# Fitting a nanobody to the helical face of an anti-sigma factor antagonist

The binder in this study covered a mostly helical surface on an anti-sigma factor antagonist from Virgisporangium. Leucine, valine and alanine side chains formed a hydrophobic patch there, bordered by serines, threonines and basic residues. The binder, a nanobody, met this patch mainly through its CDR3 loop, with framework residues along one edge.

Target sequence: MTVDPGTQLTVQPVGDDVVRVSGELDIRTCERLERMAGALVDNGHRVVLDLGELTFCDSTGLAVLVRLHKRAEAAGGTLVLRSPVPRVHNLLTLTGLTRLFRVE

Starting nanobody: DVQLVESGGGLVNPGGSLRLSCAASGRTSSIKVMGWFRQAPGKEREFVVAIEGGRAYYDAVSLEGRFTISRDNAKNTVYLQINSLRPEDTAVYYCASGNELFEVGDLIILIPAYWGQGTLVTVSS

The predicted pose of the binder on its target:
């Protein structure tokens, strides 16, 4: 388990191509998620980001999710967002990103 | 912090035109993308158009022929000209700004860091 020194974000692999993202996703933490999940999506598989413990996300965090989606598509894979909490799901809806992402 | 203030909404007849304005103030040097969303009664907010670097990016549903965005960089203001208004265009129009614009397949994605309060456009039926 690794902790991003700038903030409270945990990015934990919990299965084949499944990553649990916990804490806060913002400008101070987004690079860690982009690097770790990016390596997975580059393999061209279906990658699931479990957002059930992601309590905060801002526009910087949303931009990382979009970039990861584009990387997954470029690699022939798929990015799936699992169980976003209401605050995060509302951000996806407000920005129209529910049309882009597979949310389960 | 950035503040966005929309104006120009109102009641119009079908076939009419409106020009919406959005003035940005505050830390405007960080704004690279500005655009418009709209929210019709009972529907979710949807992207309409954005401008970055003088180039306009339109949602596929918001046909370029009726909607034209422009930007006055000296005034940090964007304008949305809406022609040939139809009852279906009735909505609250929101200005939005952010740092990145993405093209993903046919989708144009603006991720707003800031929103205006909205300006109501009503097209009589």
């Amino acid at each position: 388990m690794t902790v991003d020194p700038g903030t409270q974000l945990t990015v934990q692999p919990v299965g084949d191509d499944v990553v649990r993202v916990s804490g806060e996703l913002d400008i101070r933490t987004c690079e860690r998620l982009e690097r770790m999940a990016g390596a997975l999506v580059d393999n061209g598989h279906r990658v699931v980001l479990d957002l059930g413990e992601l309590t905060f996300c801002d526009s910087t965090g949303l931009a990382v999710l979009v970039r990861l989606h584009k990387r997954a598509e470029a690699a022939g894979g798929t990015l799936v967002l699992r169980s976003p909490v209401p605050r995060v799901h509302n951000l996806l809806t407000l920005t129209g990103l529910t049309r882009l992402f597979r949310v389960e | 912090d950035v503040q966005l203030v929309e104006s120009g909404g109102g009641l119009v007849n079908p076939g009419g035109s409106l020009r919406l304005s959005c003035a940005a103030s505050g830390r405007t040097s960080s704004i690279k993308v500005m655009g418009w969303f709209r929210q019709a009664p009972g529907k979710e907010r949807e992207f309409v158009v954005a401008i970055e670097g003088g180039r306009a990016y339109y949602d596929a549903v918001s046909l370029e022929g009726r909607f034209t965005i422009s930007r006055d960089n000296a005034k940090n203001t964007v304008y949305l000209q809406i022609n040939s208004l139809r009852p279906e265009d009735t909505a609250v129009y929101y200005c939005a700004s952010g740092n990145e614009l993405f093209e993903v397949g046919d989708l144009i994605i603006l991720i707003p860091a800031y929103w205006g309060q909205g300006t109501l456009v009503t097209v009589s039926s």

Residues are numbered sequentially along each chain. All structures were computed, and every effect on binding was inferred from those models rather than measured. Each round modified the best design so far and was compared with it, and the replacements lay in CDR3 unless noted.

## Round 1: F102Y/I111V

The binder's Phe102 rested against target Ala63, Val66 and Arg67, and its Ile111 against target Ser59, Leu62, Ala63 and Val66. The variant was predicted to bind much more weakly. The tyrosine hydrogen-bonded to Arg67 and reached target Lys70 but left Ala63, while the shorter valine kept only Ser59 and Leu62. The new bond probably could not repay the lost hydrophobic contact.

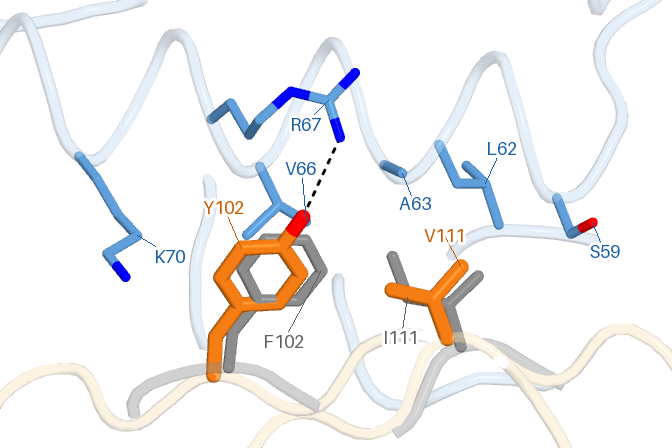
F102Y/I111V near target Ala63, Val66 and Arg67, with old side chains in gray, new ones in orange and target residues in blue. Dashes in these pictures mark polar contacts in a single prediction; the text counts only contacts that most of the models share.

## Round 2: F102V/L107I

Phe102 was replaced along with binder Leu107, which lay against target Arg99 and Leu100. Predicted binding fell sharply. Val102 reached only target Val66 and Ile107 had no lasting contact, although the backbone of binder Glu103 gained a hydrogen bond to target Lys70. Both β-branched side chains seemed to lack the necessary reach.

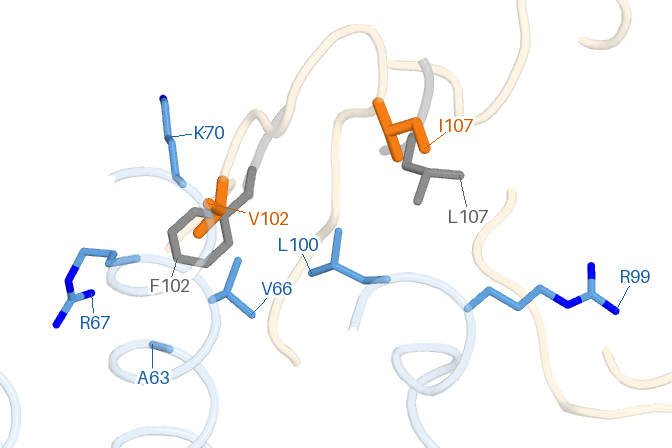
F102V/L107I with target Val66, Arg67, Arg99 and Leu100.

## Round 3: L107K/P112A

Binder Leu107 touched target Arg99 and Leu100, and binder Pro112 touched target Thr95. Replacing both was predicted to impair binding. The lysine hydrogen-bonded to the backbone of Arg99, the alanine only grazed target Ser59, and the binder's framework Phe37 lost Thr95. Reduced nonpolar contact or a looser loop could have been responsible.

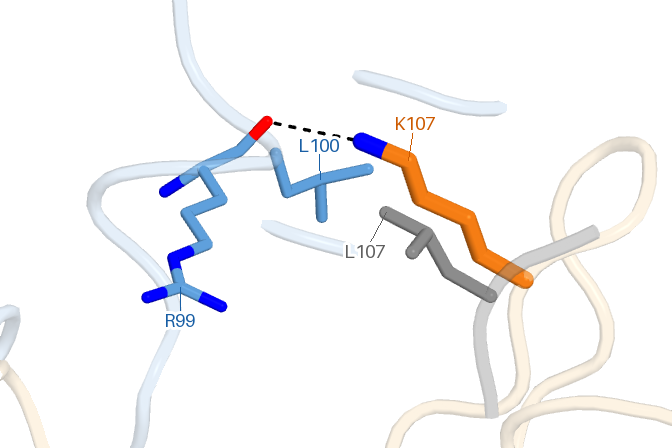
L107K beside target Arg99 and Leu100.

## Round 4: E100D/F102I

Binder Glu100 formed a salt bridge with target Arg67, which Phe102 also touched. This pair was predicted to bind far more weakly. Asp100 made no stable contact, Ile102 kept only target Ala63, and binder Val104 and Leu107 both lost target Leu100. The disturbance evidently spread along the loop, but could not be assigned to either replacement.

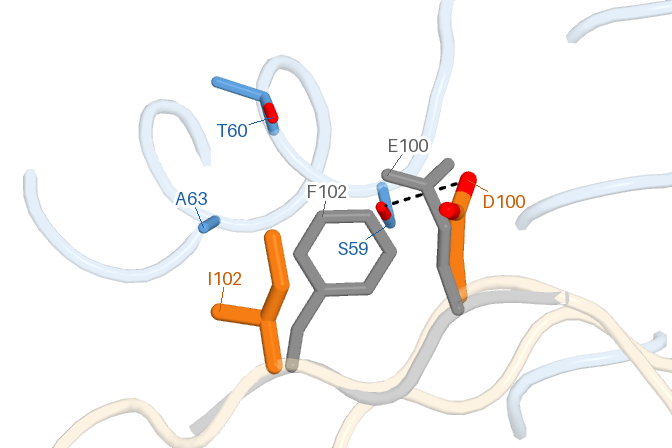
E100D/F102I near target Ser59, Thr60 and Ala63, with the old binder overlaid on the new pose.

## Round 5: F102L/P112A

Leucine replaced the binder's ring over target Ala63, Val66 and Arg67, and alanine replaced the proline beside target Thr95. The changes were predicted to impair binding severely. No reliable binding arrangement emerged, so contacts could not explain the result. The starting design remained the best so far.

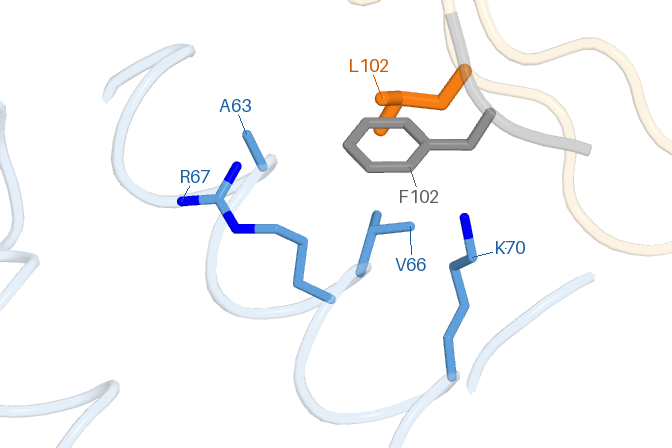
F102L with target Ala63, Val66, Arg67 and Lys70.

## Round 6: I109F/L110F

Binder Ile109 contacted target Leu97, while its neighbour Leu110 only brushed target Thr95. With two phenylalanines, the nanobody was predicted to bind more tightly, and both were carried forward.

Phe109 spread across target Gly96, Leu97 and Leu100, whereas Phe110 stayed marginal. Binder Glu100 settled against target Ala63, though binder Leu107 lost Leu100, and Phe37 and Pro112 drew back from Thr95. Broader hydrophobic cover by Phe109 was a plausible cause, although the replacements were not tested separately.

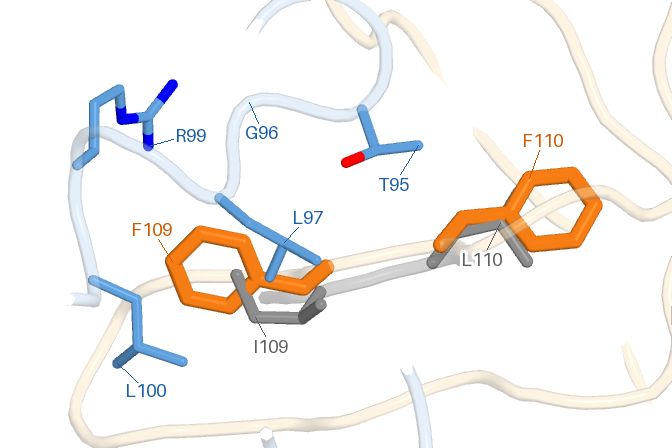
I109F/L110F with target Thr95, Gly96, Leu97 and Leu100.

## Round 7: L107E/I111Q

In the new best design, binder Leu107 just skimmed target Arg99, and Ile111 sat against target Ser59, Leu62 and Leu97. The polar pair was predicted to bind much more weakly. The complex could not be modelled with confidence, though burying a glutamine amide among leucines would be expected to carry a cost.

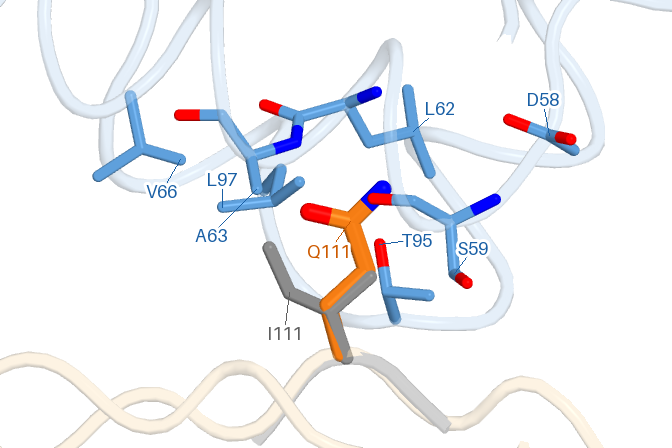
I111Q overlaid on the earlier design's pose, near target Ser59, Leu62 and Leu97.

## Round 8: E100M/F109L

Binder Glu100 lay against target Ala63, and Phe109 covered target Gly96, Leu97 and Leu100. Substituting aliphatic side chains was predicted to impair binding greatly. With no dependable pose, the cause stayed open, but hydrophobic character at both positions was apparently not enough.

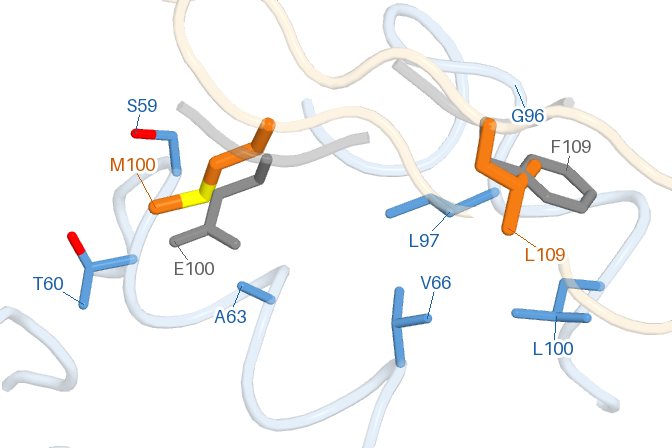
E100M/F109L with target Ala63, Gly96, Leu97 and Leu100.

## Round 9: F102I/P112S

Binder Phe102 still spanned target Ala63, Val66 and Arg67, while Pro112 lightly touched target Ser59 and Thr95. Much weaker binding was predicted for the variant. Its placement was too uncertain to interpret, although, as in round 5, it had given up both a ring and a backbone restraint.

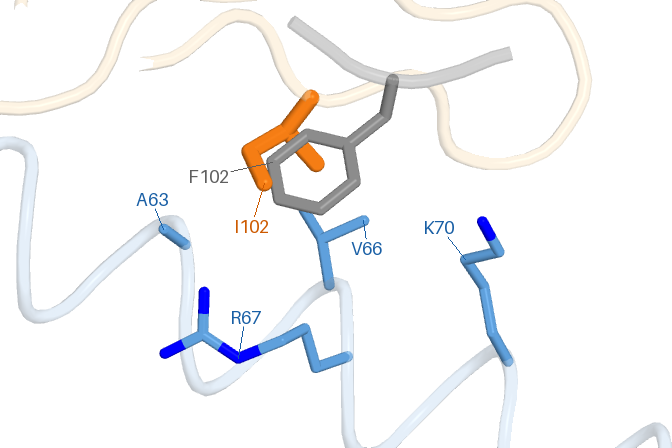
F102I overlaid on the earlier design's pose, near target Ala63, Val66 and Arg67.

## Round 10: F102Y/I111W

The binder gained a hydroxyl on its ring beside target Arg67, and an indole where Ile111 met target Ser59, Leu62 and Leu97. This was predicted to impair binding heavily. No trustworthy complex resulted, so crowding by the tryptophan remained only a conjecture.

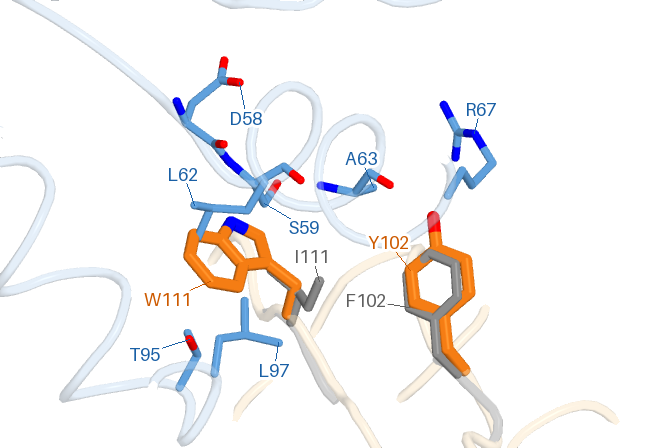
F102Y/I111W overlaid on the earlier design's pose, near target Leu62, Ala63, Arg67 and Leu97.

## Round 11: L107E/F109S

Binder Leu107 was at the fringe, near target Arg99, and Phe109 lay over target Gly96, Leu97 and Leu100. The variant was predicted to bind far more weakly.

The nanobody moved on the target. Glu107 formed salt bridges with target Lys70 and Arg99, and Ser109 hydrogen-bonded to the backbone of target Thr95. Binder Phe102 traded target Arg67 for Leu62 and Leu97, and framework Arg45 left target Leu94. Exposed charge pairs, which compete with water, probably made poor substitutes for the ring's hydrophobic contact.

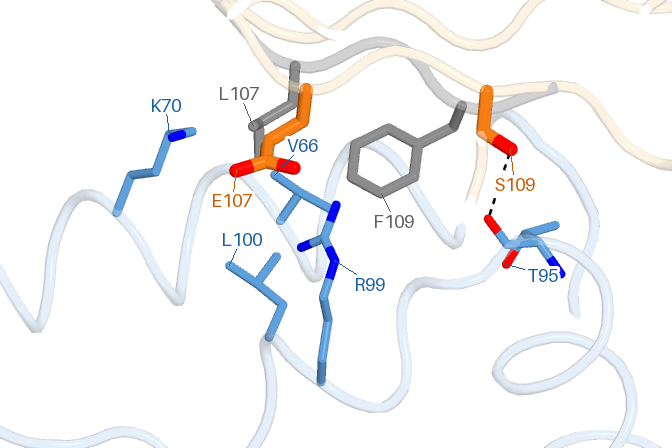
L107E/F109S with target Lys70, Thr95 and Arg99, the old binder overlaid on the new pose.

## Round 12: L107W

Binder Leu107, in only faint contact with target Arg99, was replaced alone. The tryptophan variant was predicted to bind more weakly. The indole actually made fuller contact with Arg99, so the contacts did not account for the decline.

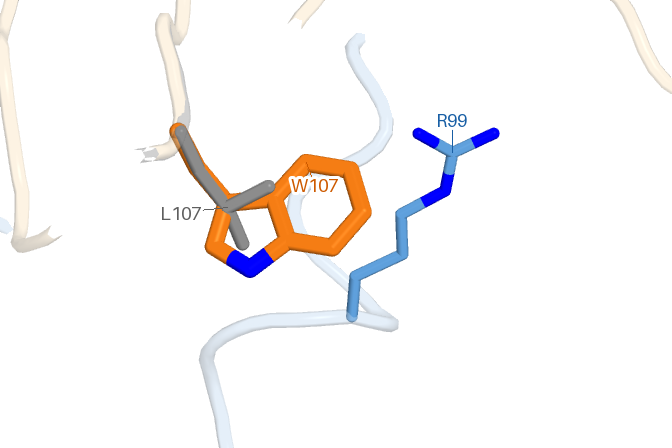
L107W beside target Arg99.

## Round 13: G53D/E100D

Gly53, in the binder's CDR2, had no regular contact with the target, and Glu100 touched target Ala63. The two aspartates were predicted to improve binding and entered the best design so far. Asp53 stayed clear of the target and Asp100 kept Ala63, leaving the gain unexplained. E100D had also appeared in round 4, but with a different partner and parent design.

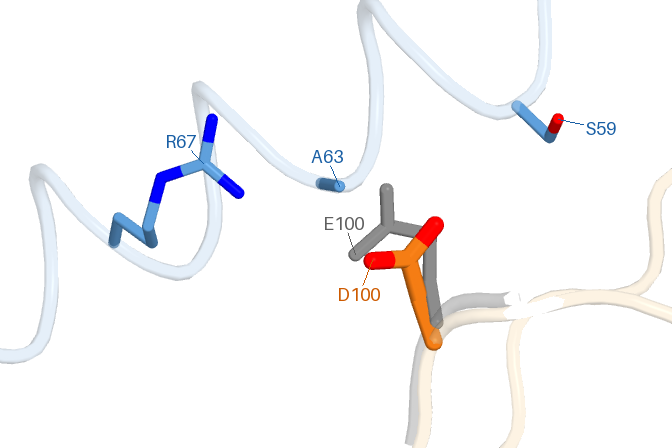
E100D with target Ser59, Ala63 and Arg67.

## Round 14: F102Y/F110I

Binder Phe102 lay along target Ala63, Val66 and Arg67, and Phe110 grazed target Thr95. A large loss of binding was predicted. Tyr102 again hydrogen-bonded to Arg67 and left Ala63, as did binder Asp100, while Ile110 made no persistent contact. The echo of round 1 suggested that the hydroxyl drew the ring out of its hydrophobic seat.

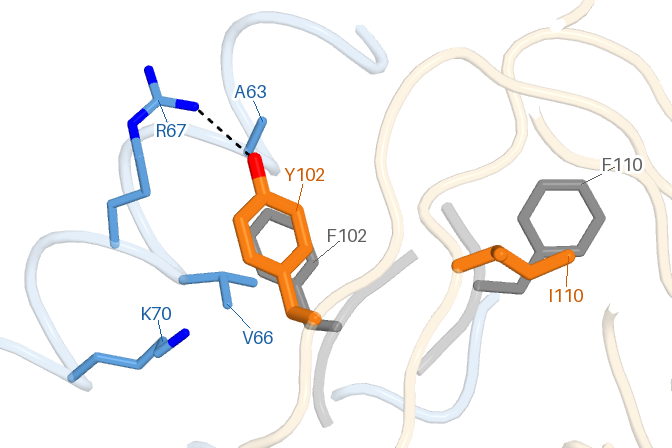
F102Y/F110I with target Ala63, Val66 and Arg67.

## Round 15: F102I/F109I

Isoleucines replaced two binder rings, one over target Ala63, Val66 and Arg67, the other over target Gly96, Leu97 and Leu100. The nanobody was predicted to bind much more weakly, and it adopted a different position. Ile102 met target Ser59 and Ala63, and Ile109 slid toward target Leu62. Binder Val104 lost target Lys70, and Arg45 lost target Leu94. The rings may have held the loop in register.

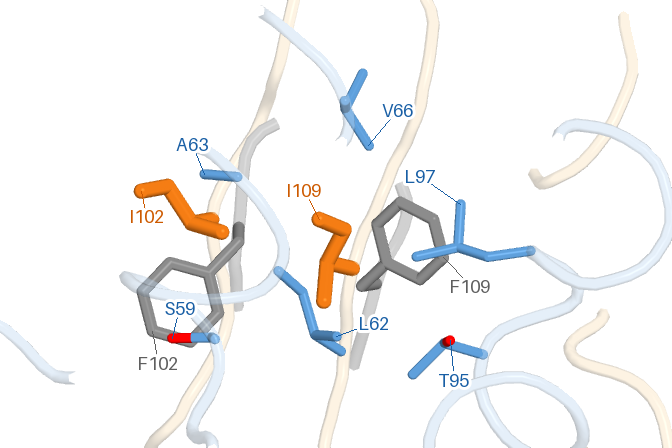
F102I/F109I with target Ser59, Leu62, Ala63 and Leu97, the old binder overlaid on the new pose.

## Round 16: F109T

Only binder Phe109, covering target Gly96, Leu97 and Leu100, was changed. Threonine was predicted to impair binding severely. It hydrogen-bonded to the backbone of target Thr95 but abandoned the ring's contacts. A salt bridge between the binder's CDR2 Asp59 and target Arg99 also disappeared, as did contacts from binder Asp100 to target Ala63 and from Phe102 to target Arg67. Phe109 thus appeared to support the interface well beyond its own site.

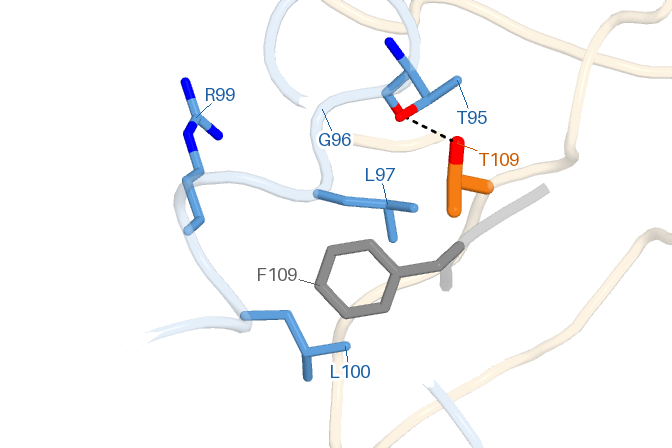
F109T with target Thr95, Gly96, Leu97 and Leu100.

## Round 17: D100Y

Binder Asp100 touched only target Ala63. With tyrosine there, the nanobody was predicted to bind more tightly and became the best design so far. The ring lay across target Ser59, Thr60 and Ala63 and hydrogen-bonded to Thr60, while binder Ile111 ceded contact with Ala63. Tyrosine probably suited this partly polar rim because it added surface and a hydrogen bond together.

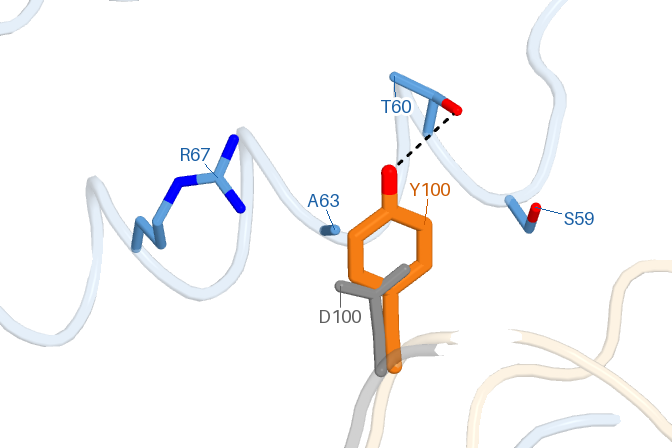
D100Y with target Ser59, Thr60 and Ala63.

## Round 18: D59P/F102W

Binder Asp59, in CDR2, paired with target Arg99, and Phe102 contacted target Ala63, Val66 and Arg67. Far weaker binding was predicted. Proline removed the salt bridge, and tryptophan kept Ala63 and Val66 but not Arg67. Binder Leu107 moved closer to Arg99, but Tyr100 lost its hydrogen bond and Val104 lost target Lys70. Either the missing charge or the bulkier ring could have been the cause.

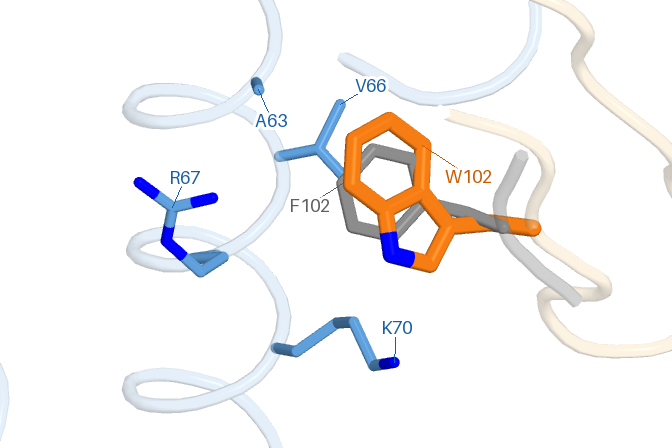
F102W with target Ala63, Val66, Arg67 and Lys70.

## Round 19: Y100P/I111V

Binder Tyr100 covered target Ser59, Thr60 and Ala63, and Ile111 met target Ser59, Leu62 and Leu97. The replacements were predicted to impair binding greatly. No credible pose was available to explain this, though both side chains were smaller and proline could have distorted the loop.

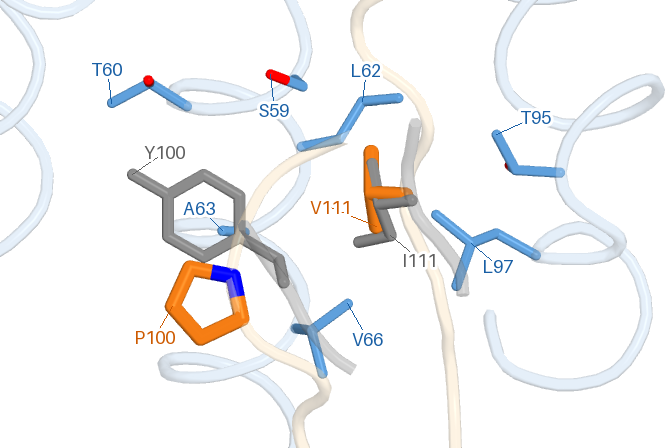
Y100P/I111V overlaid on the earlier design's pose, near target Ser59, Thr60, Leu62 and Ala63.

## The resulting design

The best design overall came from round 17 and differed from the start by G53D/E100Y/I109F/L110F. It was predicted to bind much more tightly than the starting nanobody, with a confidently modelled interface.

Final nanobody: DVQLVESGGGLVNPGGSLRLSCAASGRTSSIKVMGWFRQAPGKEREFVVAIEDGRAYYDAVSLEGRFTISRDNAKNTVYLQINSLRPEDTAVYYCASGNYLFEVGDLIFFIPAYWGQGTLVTVSS

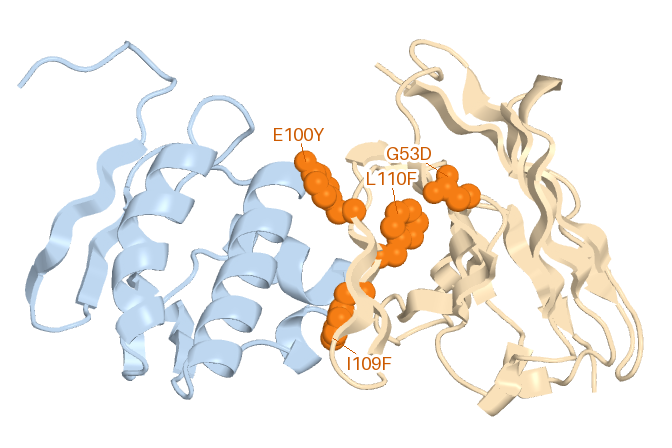
The whole final complex, with the target in pale blue, the binder in pale orange and side chains that differ from the start as orange spheres.

## What the target asks of a binder

The predictions favored a CDR3 that laid aromatic rings across the patch. Binder position 109 did best with phenylalanine over target Gly96, Leu97 and Leu100, and position 100 with tyrosine at the rim around target Thr60. Single replacements supported both preferences.

The models also favored keeping binder Phe102 against target Ala63, Val66 and Arg67, and Ile111 against target Ser59, Leu62 and Leu97. Every variant altering either fared much worse, though each carried a second replacement. Completing the interface were binder Val104 against target Lys70 and Leu100, Asp59 paired with target Arg99, and framework Glu44 and Arg45 against target Thr93 and Leu94. The separate value of binder Asp53 and Phe110 remained unknown.

The predictions disfavored shrinking the binder's rings, putting tryptophan at its position 107, and trading hydrophobic cover for polar contacts. New hydrogen bonds and salt bridges appeared repeatedly in weaker variants, whereas the bond from Tyr100 came with a wider contact surface.